# Recognizing a thioesterase domain: edits to a minibinder

An aspartate sits in a loop just past a helix of the target, a thioesterase domain-containing protein from Pseudomonadota, with charged and nonpolar side chains of a 94-residue minibinder gathered around it. All structures and outcomes here are model predictions, and experiments might show different effects on binding.

Target sequence: MPLPEPTPAPYDGRARVIPFLVMIGARITHEADGVAVVQLALRPDLLNNHGGGHGGVVMSLLDSAMANAALSRVDYLREVVTIDMHIAFMKPAVGDLTATGRATGGGKSVCFCEAEITDAEGTVTAKAMGTFRYRTPGPSKAGE

Starting binder: MKVSSIEVKLEGNKVFITAKDENGKELNSVSFKRDLLFKDAKTDEEAERRLARVLSYKFPILFQILGEPPLDENGKPIPLETLEKWLKKIKEEN

Co-folded model of the target and the binder:
């Protein structure tokens, strides 16, 4: 099948314009069936004063992985908002980070998720559990 | 990224979209569930809107880019086929 011709409207870049993820350089590299993977190569401006990834960056990766896991369960036909997260910061986050999120339960209104961050050596440096609420997308956000 | 073609396959309830290089080697693949497009859609226009939304999230992941449209080997945005053609093809192969 040849590549489709460009049409600006259907390709609005909603995933491309998550401003915080773009700013830190995080990428969603996989999503399907309640699982999502987000990757980030740490830069000096994302570090804490000890040379590891700032706790806020770690939290943002975990939130994104879980939120996208929840969205992948419904192929992004809903939106989600974060209700809560519990995070264990277990080891310093260094180098290239991978956040893997999984939808573990819930129903039509709520999705329960878990996530972990691993470094390039496969070491788990953080874990999270979170609760997300599904919402109907607004008309102005759905590539209208 | 050197994408030469996009392949669309239907396998049961899933649609797979696979990006391939000039030698036919798979570079990446994404998927979505067909029934989520059609089950609650009352019109073809609604199903088309749902497909557009799904693709707006899946295509950036397929090409692993942030903040930019997916680009071909020449740096041009990779064109999307019209949503009507994609919707029609997906429905006919059921």
């Amino acid at each position: 099948m040849p590549l489709p011709e460009p049409t600006p409207a259907p390709y609005d870049g909603r995933a491309r314009v998550i401003p915080f993820l773009v700013m830190i350089g995080a990428r969603i590299t996989h999503e399907a069936d309640g699982v999502a993977v987000v990757q980030l190569a740490l830069r000096p401006d994302l570090l804490n004063n000890h040379g590891g990834g700032h706790g806020g960056v770690v939290m943002s990766l975990l939130d994104s992985a879980m939120a996208n896991a929840a969205l992948s369960r419904v192929d992004y036909l809903r939106e989600v908002v974060t209700i809560d997260m519990h995070i264990a910061f277990m080891k310093p986050a260094v180098g290239d980070l991978t956040a893997t999120g999984r939808a573990t339960g819930g129903g039509k209104s709520v999705c329960f998720c878990e996530a972990e961050i691993t470094d390039a050596e496969g070491t788990v440096t953080a874990k999270a559990m979170g609760t997300f609420r599904y919402r109907t997308p607004g008309p102005s956000k759905a590539g209208e | 990224m050197k994408v030469s073609s996009i392949e669309v396959k239907l396998e049961g309830n899933k649609v797979f979209i696979t990006a391939k290089d000039e030698n036919g080697k798979e570079l990446n693949s994404v998927s979505f569930k067909r029934d989520l497009l059609f089950k609650d859609a009352k019109t073809d226009e609604e199903a088309e809107r749902r497909l557009a939304r799904v693709l707006s999230y899946k295509f950036p992941i397929l090409f692993q880019i942030l903040g930019e449209p997916p680009l071909d080997e020449n740096g041009k945005p990779i064109p999307l086929e019209t949503l009507e053609k994609w919707l029609k093809k997906i429905k006919e192969e059921n």

That aspartate is the target's Asp75. In the starting model it forms salt bridges with binder Lys33 and Lys58, while the binder's second helix runs past target Leu77, Tyr76, Ile28 and Tyr11. Each step applies a pair of binder edits to the best design so far and is judged against that design.

## Step 1: serine 56 to lysine, leucine 80 to glutamine

Ser56, in the second helix, grazes target Tyr11 and Ala15; Leu80, in a loop, rests on target Pro10 and Tyr11. The edited design ranks far worse and is dropped. No reliable binding geometry emerges, so any cause is conjecture: lysine may crowd the interface, or glutamine may cover the nonpolar rings poorly.

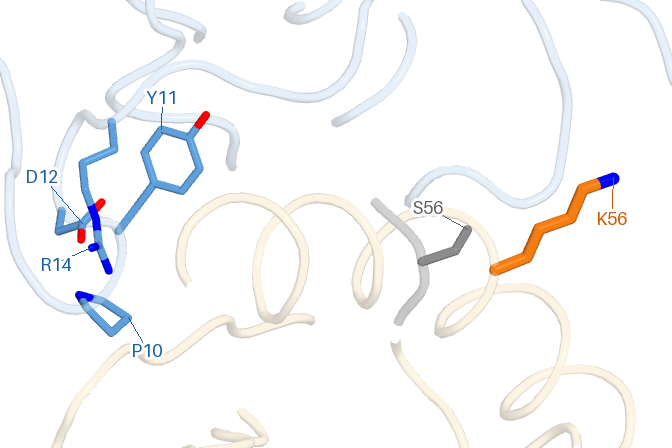
Serine 56 to lysine near target Pro10, Tyr11, Asp12 and Arg14, with the old side chain gray, the new one orange and target residues blue. These views use one predicted model apiece and draw its polar contacts as dashes; only those that persist from model to model count as bonds in the text.

## Step 2: proline 60 to serine, proline 79 to isoleucine

Pro60, in the second helix, lies against target Tyr11, while loop residue Pro79 has no lasting contact. The modelled interface improves, and both edits are carried forward. The binder shifts: Ser60 meets target Arg16, binder Ile61 reaches target Tyr76, and binder Gln64 settles on target Ile28, hydrogen-bonding to its backbone. Removing a proline may relax the helix, though Ile79, still without steady contact, could also contribute.

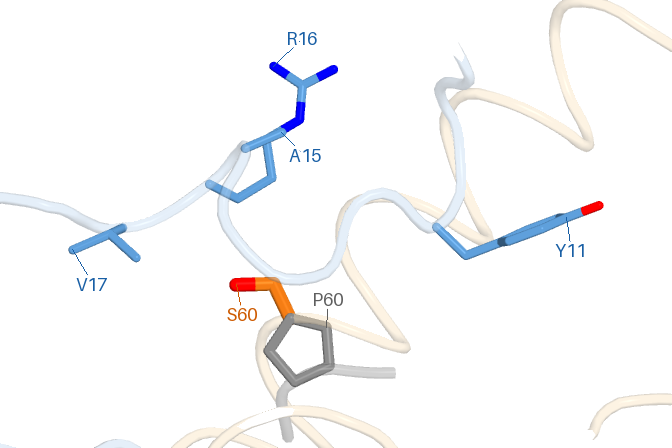
Proline 60 to serine, with target Tyr11, Ala15, Arg16 and Val17.

## Step 3: serine 60 to tyrosine, proline 77 to valine

Ser60 touches target Arg16, and the binder's loop residue Pro77 touches target Tyr11. The ranking barely moves, and neither edit is kept. In a shifted pose, Tyr60 spreads across target Ala15 through Ile18 and Val77 meets target Gly13. There seems to be room for a ring at 60, but the broader contact brings no net gain.

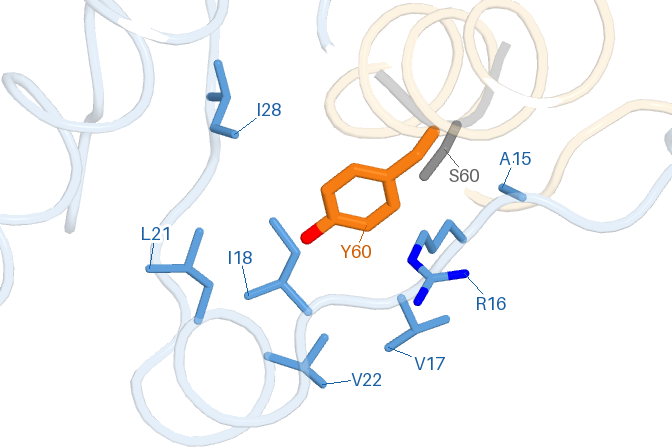
Serine 60 to tyrosine, with target Ala15, Arg16, Val17 and Ile18.

## Step 4: asparagine 28 to glycine, arginine 50 to lysine

Asn28, in the third strand, brushes target Thr29; Arg50, in the second helix, leans on target Leu77. This design ranks better and becomes the best design so far. Lys50 still covers Leu77, and Gly28 makes no steady contact. As the pose adjusts, binder Ile65 reaches Thr29 and binder Lys58 stops packing against target Glu31. Trimming residue 28 may allow this reseating, but the edits cannot be separated.

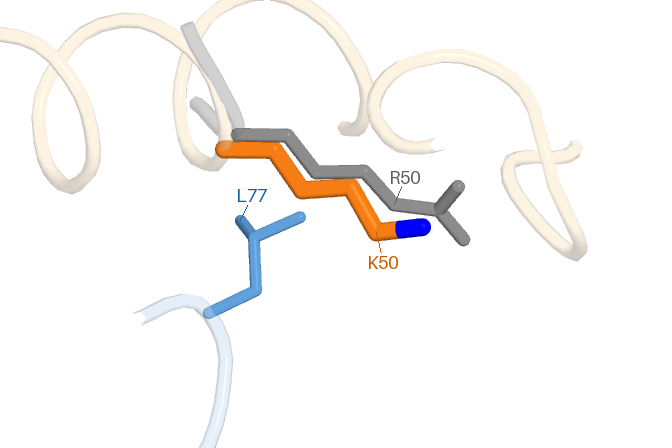
Arginine 50 to lysine beside target Leu77.

## Step 5: lysine 14 to serine, glutamine 64 to lysine

Lys14, in the second strand, forms a salt bridge with target Asp33. Gln64, in the second helix, lies on target Ile28 and hydrogen-bonds to its backbone and to target Arg27. The modelled interface deteriorates sharply, so the edits are discarded. Ser14 loses the bridge, Lys64 loses the bond to Ile28, and binder Lys33 lets go of its bridge to target Asp75. These polar losses probably add up.

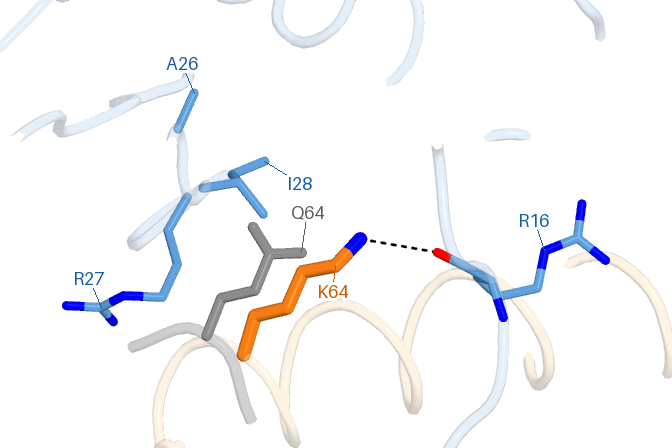
Glutamine 64 to lysine, with target Arg16, Ala26, Arg27 and Ile28.

## Step 6: lysine 14 to glutamate, lysine 58 to tyrosine

Lys14 pairs with target Asp33, and Lys58, in the second helix, bridges target Glu31 and Asp75. The result ranks far worse, has no dependable pose and is set aside. Charge is a plausible cause: two positive groups leave an acidic patch, and a negative one arrives.

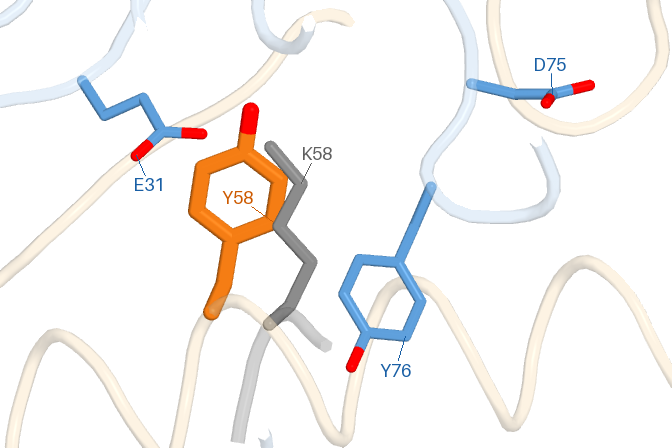
Lysine 58 to tyrosine, with target Glu31, Asp75 and Tyr76.

## Step 7: phenylalanine 32 to tyrosine, tyrosine 57 to alanine

Phe32, in the third strand, sits against target Asp75; Tyr57, in the second helix, contacts target Arg16 and Tyr76. The design ranks worse and is not kept. Both new residues retain those partners, but the pose moves: binder Ser56 loses Arg16, while binder Ser60 bonds to its backbone. Alanine probably fills the space less well than a ring.

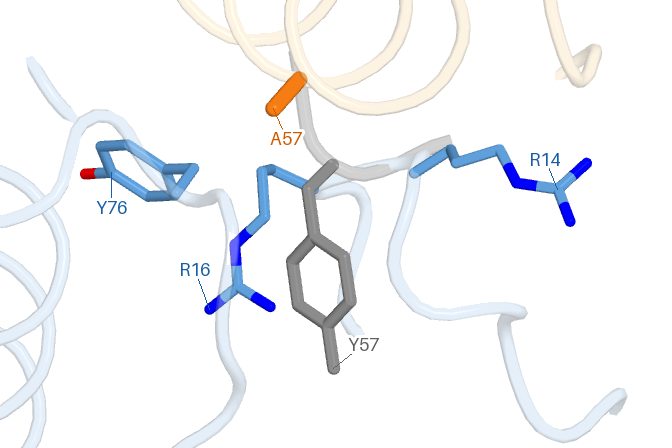
Tyrosine 57 to alanine, with target Arg14, Arg16 and Tyr76.

## Step 8: lysine 14 to arginine, glutamine 64 to asparagine

Lys14 holds target Asp33, and Gln64 bonds to target Arg27 and Ile28. The variant ranks far worse and is abandoned, with no trustworthy pose to inspect. Both edits preserve chemical type, so geometry may matter: asparagine has a shorter reach, and arginine a bulkier tip.

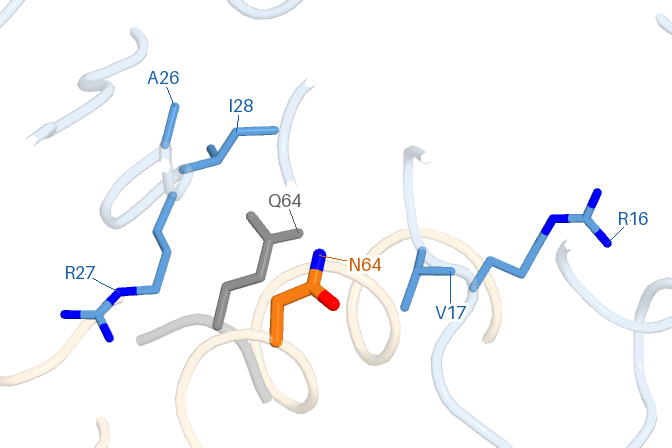
Glutamine 64 to asparagine, with target Arg16, Ala26, Arg27 and Ile28.

## Step 9: arginine 53 to tyrosine, glutamine 64 to leucine

Arg53, in the second helix, lies on target Leu77 and Pro137, bonds to the backbone of target Tyr76 and pairs with target Glu144, despite the like charge of target Arg16 nearby. Gln64 bonds to the target's Ile28 backbone. The modelled interface deteriorates severely, and the pair is rejected. The binder's placement is uncertain, but tyrosine lacks arginine's charge and leucine's side chain cannot hydrogen-bond.

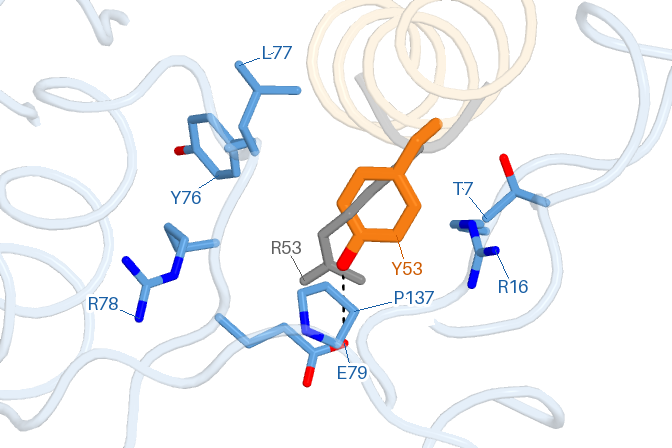
Arginine 53 to tyrosine, with target Arg16, Tyr76, Leu77 and Pro137.

## Step 10: leucine 36 to phenylalanine, valine 54 to glutamine

Leu36, in the first helix, contacts target Val74 and Asp75; Val54, in the second, contacts target Leu77. Together the edits rank far worse and are dropped. Phe36 trades Val74 for Leu77, and Gln54 gains hydrogen bonds to Asp75. However, binder Phe32 leaves Asp75 and binder Lys33 loses its salt bridges, suggesting that the larger side chains displace more useful neighbours.

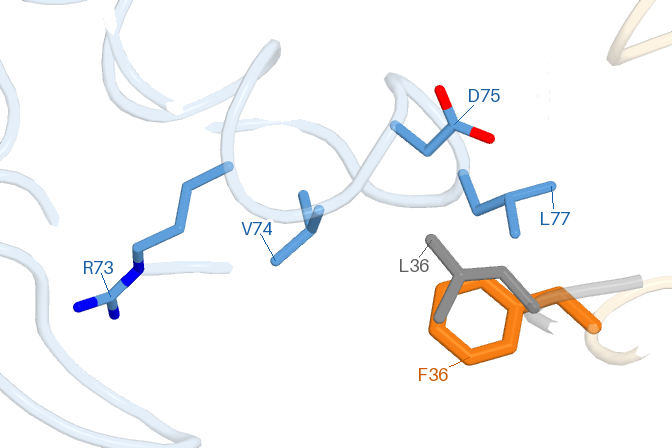
Leucine 36 to phenylalanine, with target Arg73, Val74, Asp75 and Leu77.

## Step 11: glutamate 48 to lysine, threonine 82 to glutamate

Glu48, in the second helix, has no regular partner, and loop residue Thr82 skims target Tyr11. The ranking is essentially unchanged, so the best design so far stands. The pose shifts and Lys48 meets target Glu5, Pro6 and Thr7, while Glu82 makes no steady contact. Gains along the target's N-terminal tail may be offset by binder Ser56 leaving target Arg16.

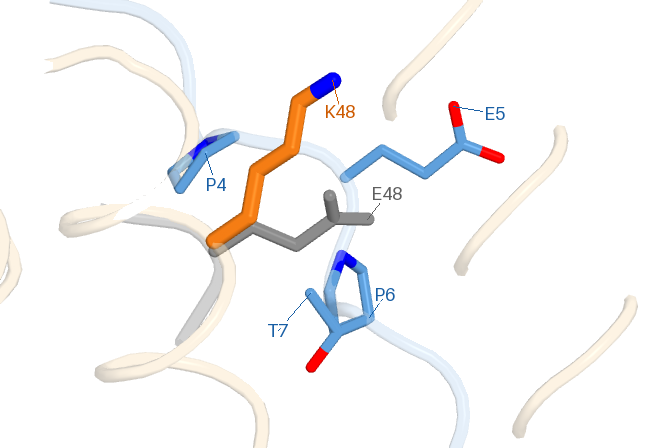
Glutamate 48 to lysine, with target Pro4, Glu5, Pro6 and Thr7.

## Step 12: serine 56 to tryptophan, tyrosine 57 to glutamate

Ser56 hydrogen-bonds to target Arg16, and Tyr57 touches both Arg16 and target Tyr76. A steep deterioration of the modelled interface follows, and neither edit survives. With the binder displaced, Trp56 contacts target Tyr11, Arg14 and Ala15, and Glu57 forms a salt bridge with Arg16. That bridge apparently cannot replace the fit of a small hydroxyl beside an aromatic ring.

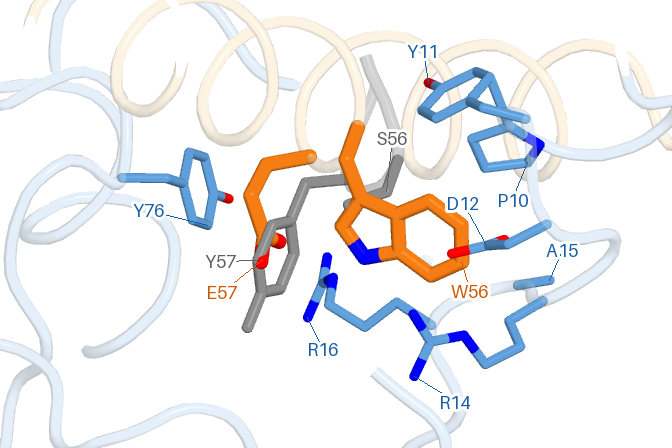
Serine 56 to tryptophan and tyrosine 57 to glutamate, with target Tyr11, Arg14, Ala15, Arg16 and Tyr76.

## Step 13: lysine 14 to alanine, phenylalanine 59 to tyrosine

Lys14 pairs with target Asp33; Phe59, in the second helix, rests on target Tyr11. This combination ranks worse and is discarded. Tyr59 keeps its contact, but Ala14 loses the bridge. As in step 5, binder Lys33 also loses its bridge to target Asp75, hinting that Lys14 supports the wider charged network.

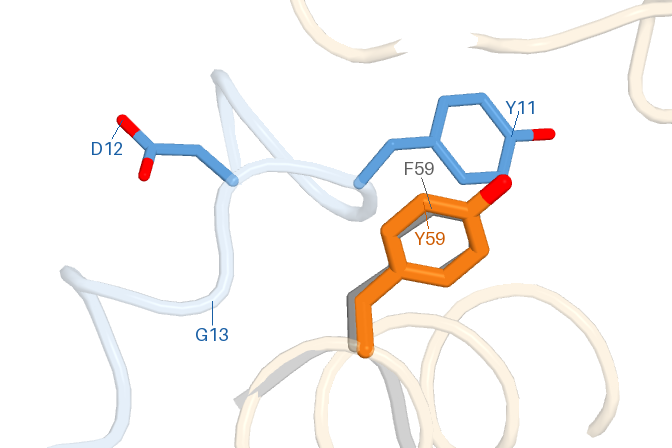
Phenylalanine 59 to tyrosine, with target Tyr11, Asp12 and Gly13.

## Step 14: arginine 53 to serine, leucine 55 to isoleucine

Arg53 reaches target Tyr76, Leu77, Pro137 and Glu144, while Leu55, in the same helix, touches target Tyr11. The design ranks far worse and goes no further. Ile55 stays on Tyr11, but Ser53 only grazes target Arg16 and Tyr76. Losing arginine's reach and charge is the likelier cause.

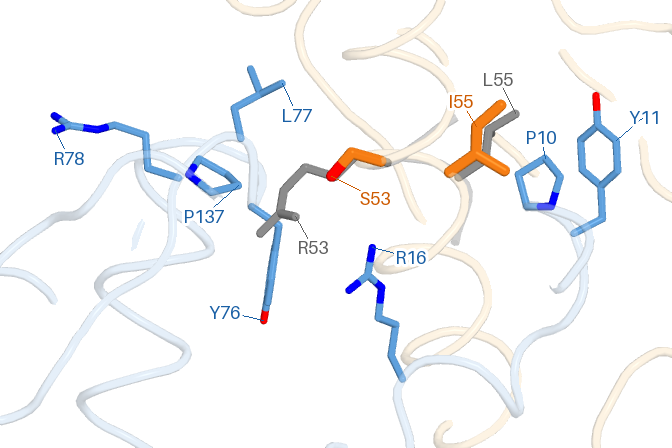
Arginine 53 to serine and leucine 55 to isoleucine, with target Tyr11, Arg16, Tyr76, Leu77 and Pro137.

## Step 15: arginine 53 to tyrosine, leucine 71 to phenylalanine

Arg53 combines packing with polar bonds to target Tyr76 and Glu144; loop residue Leu71 has no steady partner. The modelled interface deteriorates, and the edits are dropped. Tyr53 covers target Arg16, Leu77 and Pro137 without those bonds, and Phe71 just brushes target Arg14. Packing alone seems insufficient at 53. The larger fall in step 9 suggests that Leu64 carried its own cost there.

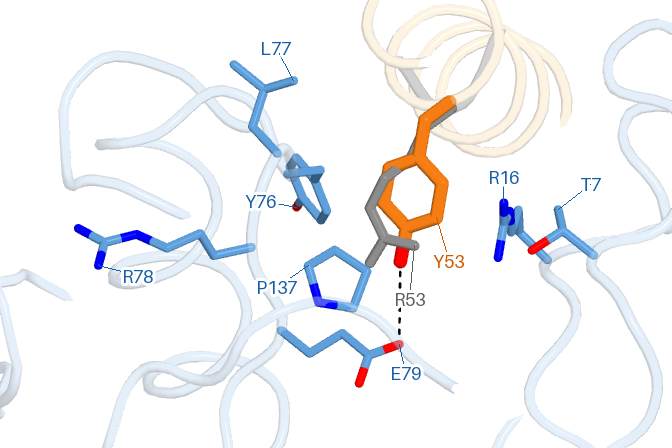
Arginine 53 to tyrosine, with target Arg16, Tyr76, Leu77 and Pro137.

## Step 16: phenylalanine 32 to valine, serine 56 to alanine

Phe32 lies against target Asp75, and Ser56 bonds to target Arg16. The smaller pair ranks far worse and is rejected. The model cannot place the binder with confidence; the missing ring, the missing hydroxyl or both could be responsible.

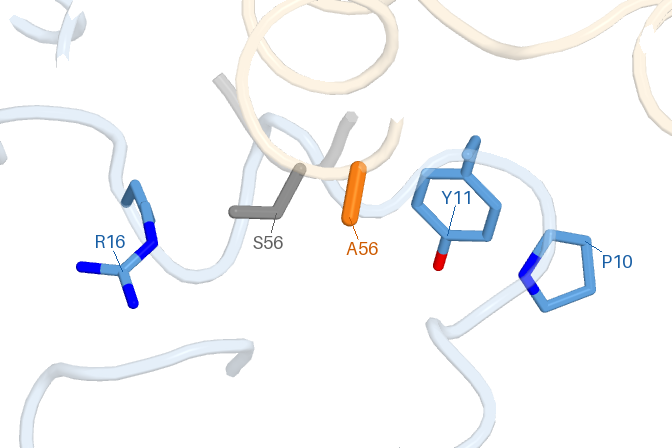
Serine 56 to alanine, with target Pro10, Tyr11 and Arg16.

## Step 17: phenylalanine 59 to tryptophan, isoleucine 61 to phenylalanine

Phe59 touches target Tyr11; Ile61, also in the second helix, sits among target Ile28, Glu31 and Tyr76. The modelled interface deteriorates greatly, and the edits are not kept. Both larger rings retain these partners, and Phe61 adds target Ile18, yet binder Gln64 loses its hold on Ile28. The extra bulk may push it away.

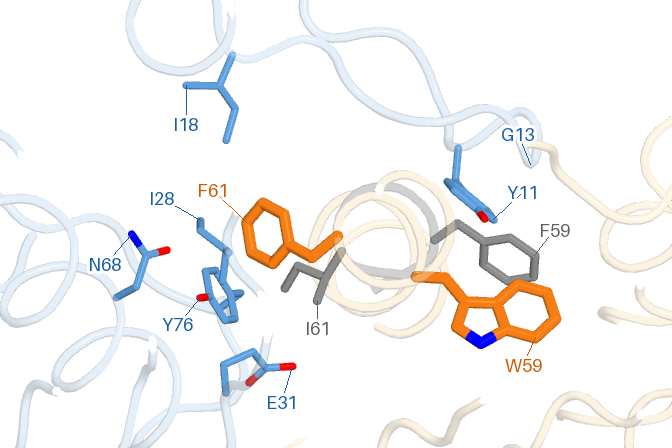
Isoleucine 61 to phenylalanine and phenylalanine 59 to tryptophan, with target Tyr11, Ile18, Ile28, Glu31 and Tyr76.

## The best design overall

The design from step 4 ranks far better than the start and has a confidently predicted interface. It carries proline 60 to serine, proline 79 to isoleucine, asparagine 28 to glycine and arginine 50 to lysine.

Final binder: MKVSSIEVKLEGNKVFITAKDENGKELGSVSFKRDLLFKDAKTDEEAERKLARVLSYKFSILFQILGEPPLDENGKPIILETLEKWLKKIKEEN

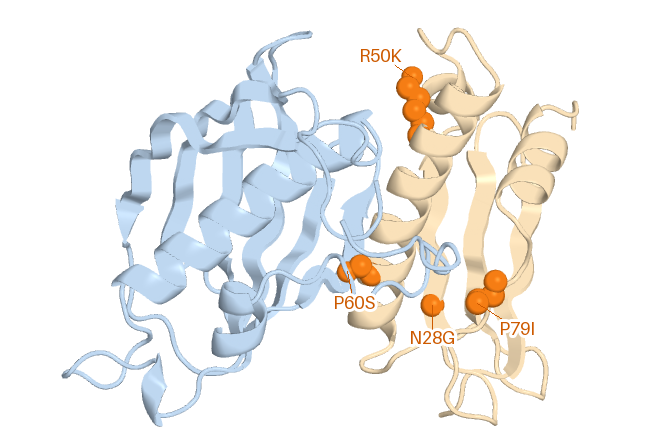
The whole final complex, with the target pale blue, the binder pale orange and side chains that differ from the start as orange spheres.

## What this target wants from a binder

Because edits came in pairs, preferences at single positions remain inferences. The predictions favor lysines at binder positions 14, 33 and 58, facing the target's acidic Glu31, Asp33 and Asp75, with Phe32 and Leu36 packed alongside. They favor arginine at 53, which both covers target Leu77 and makes polar bonds, and glutamine at 64 to reach the target's Ile28 backbone.

Around target Arg16 and Tyr76, the models prefer a small hydroxyl at binder position 56 and an aromatic ring at 57. Nonpolar side chains of the existing size suit 54 against target Leu77, 55 and 59 against target Tyr11, and 61 against target Ile28. Position 60 accommodates serine or tyrosine, and the best design has shed its proline there.

The predictions argue against removing the positive charges facing the acidic patch, enlarging side chains that already fit, or gaining new contacts at the expense of the established salt bridges and backbone hydrogen bonds.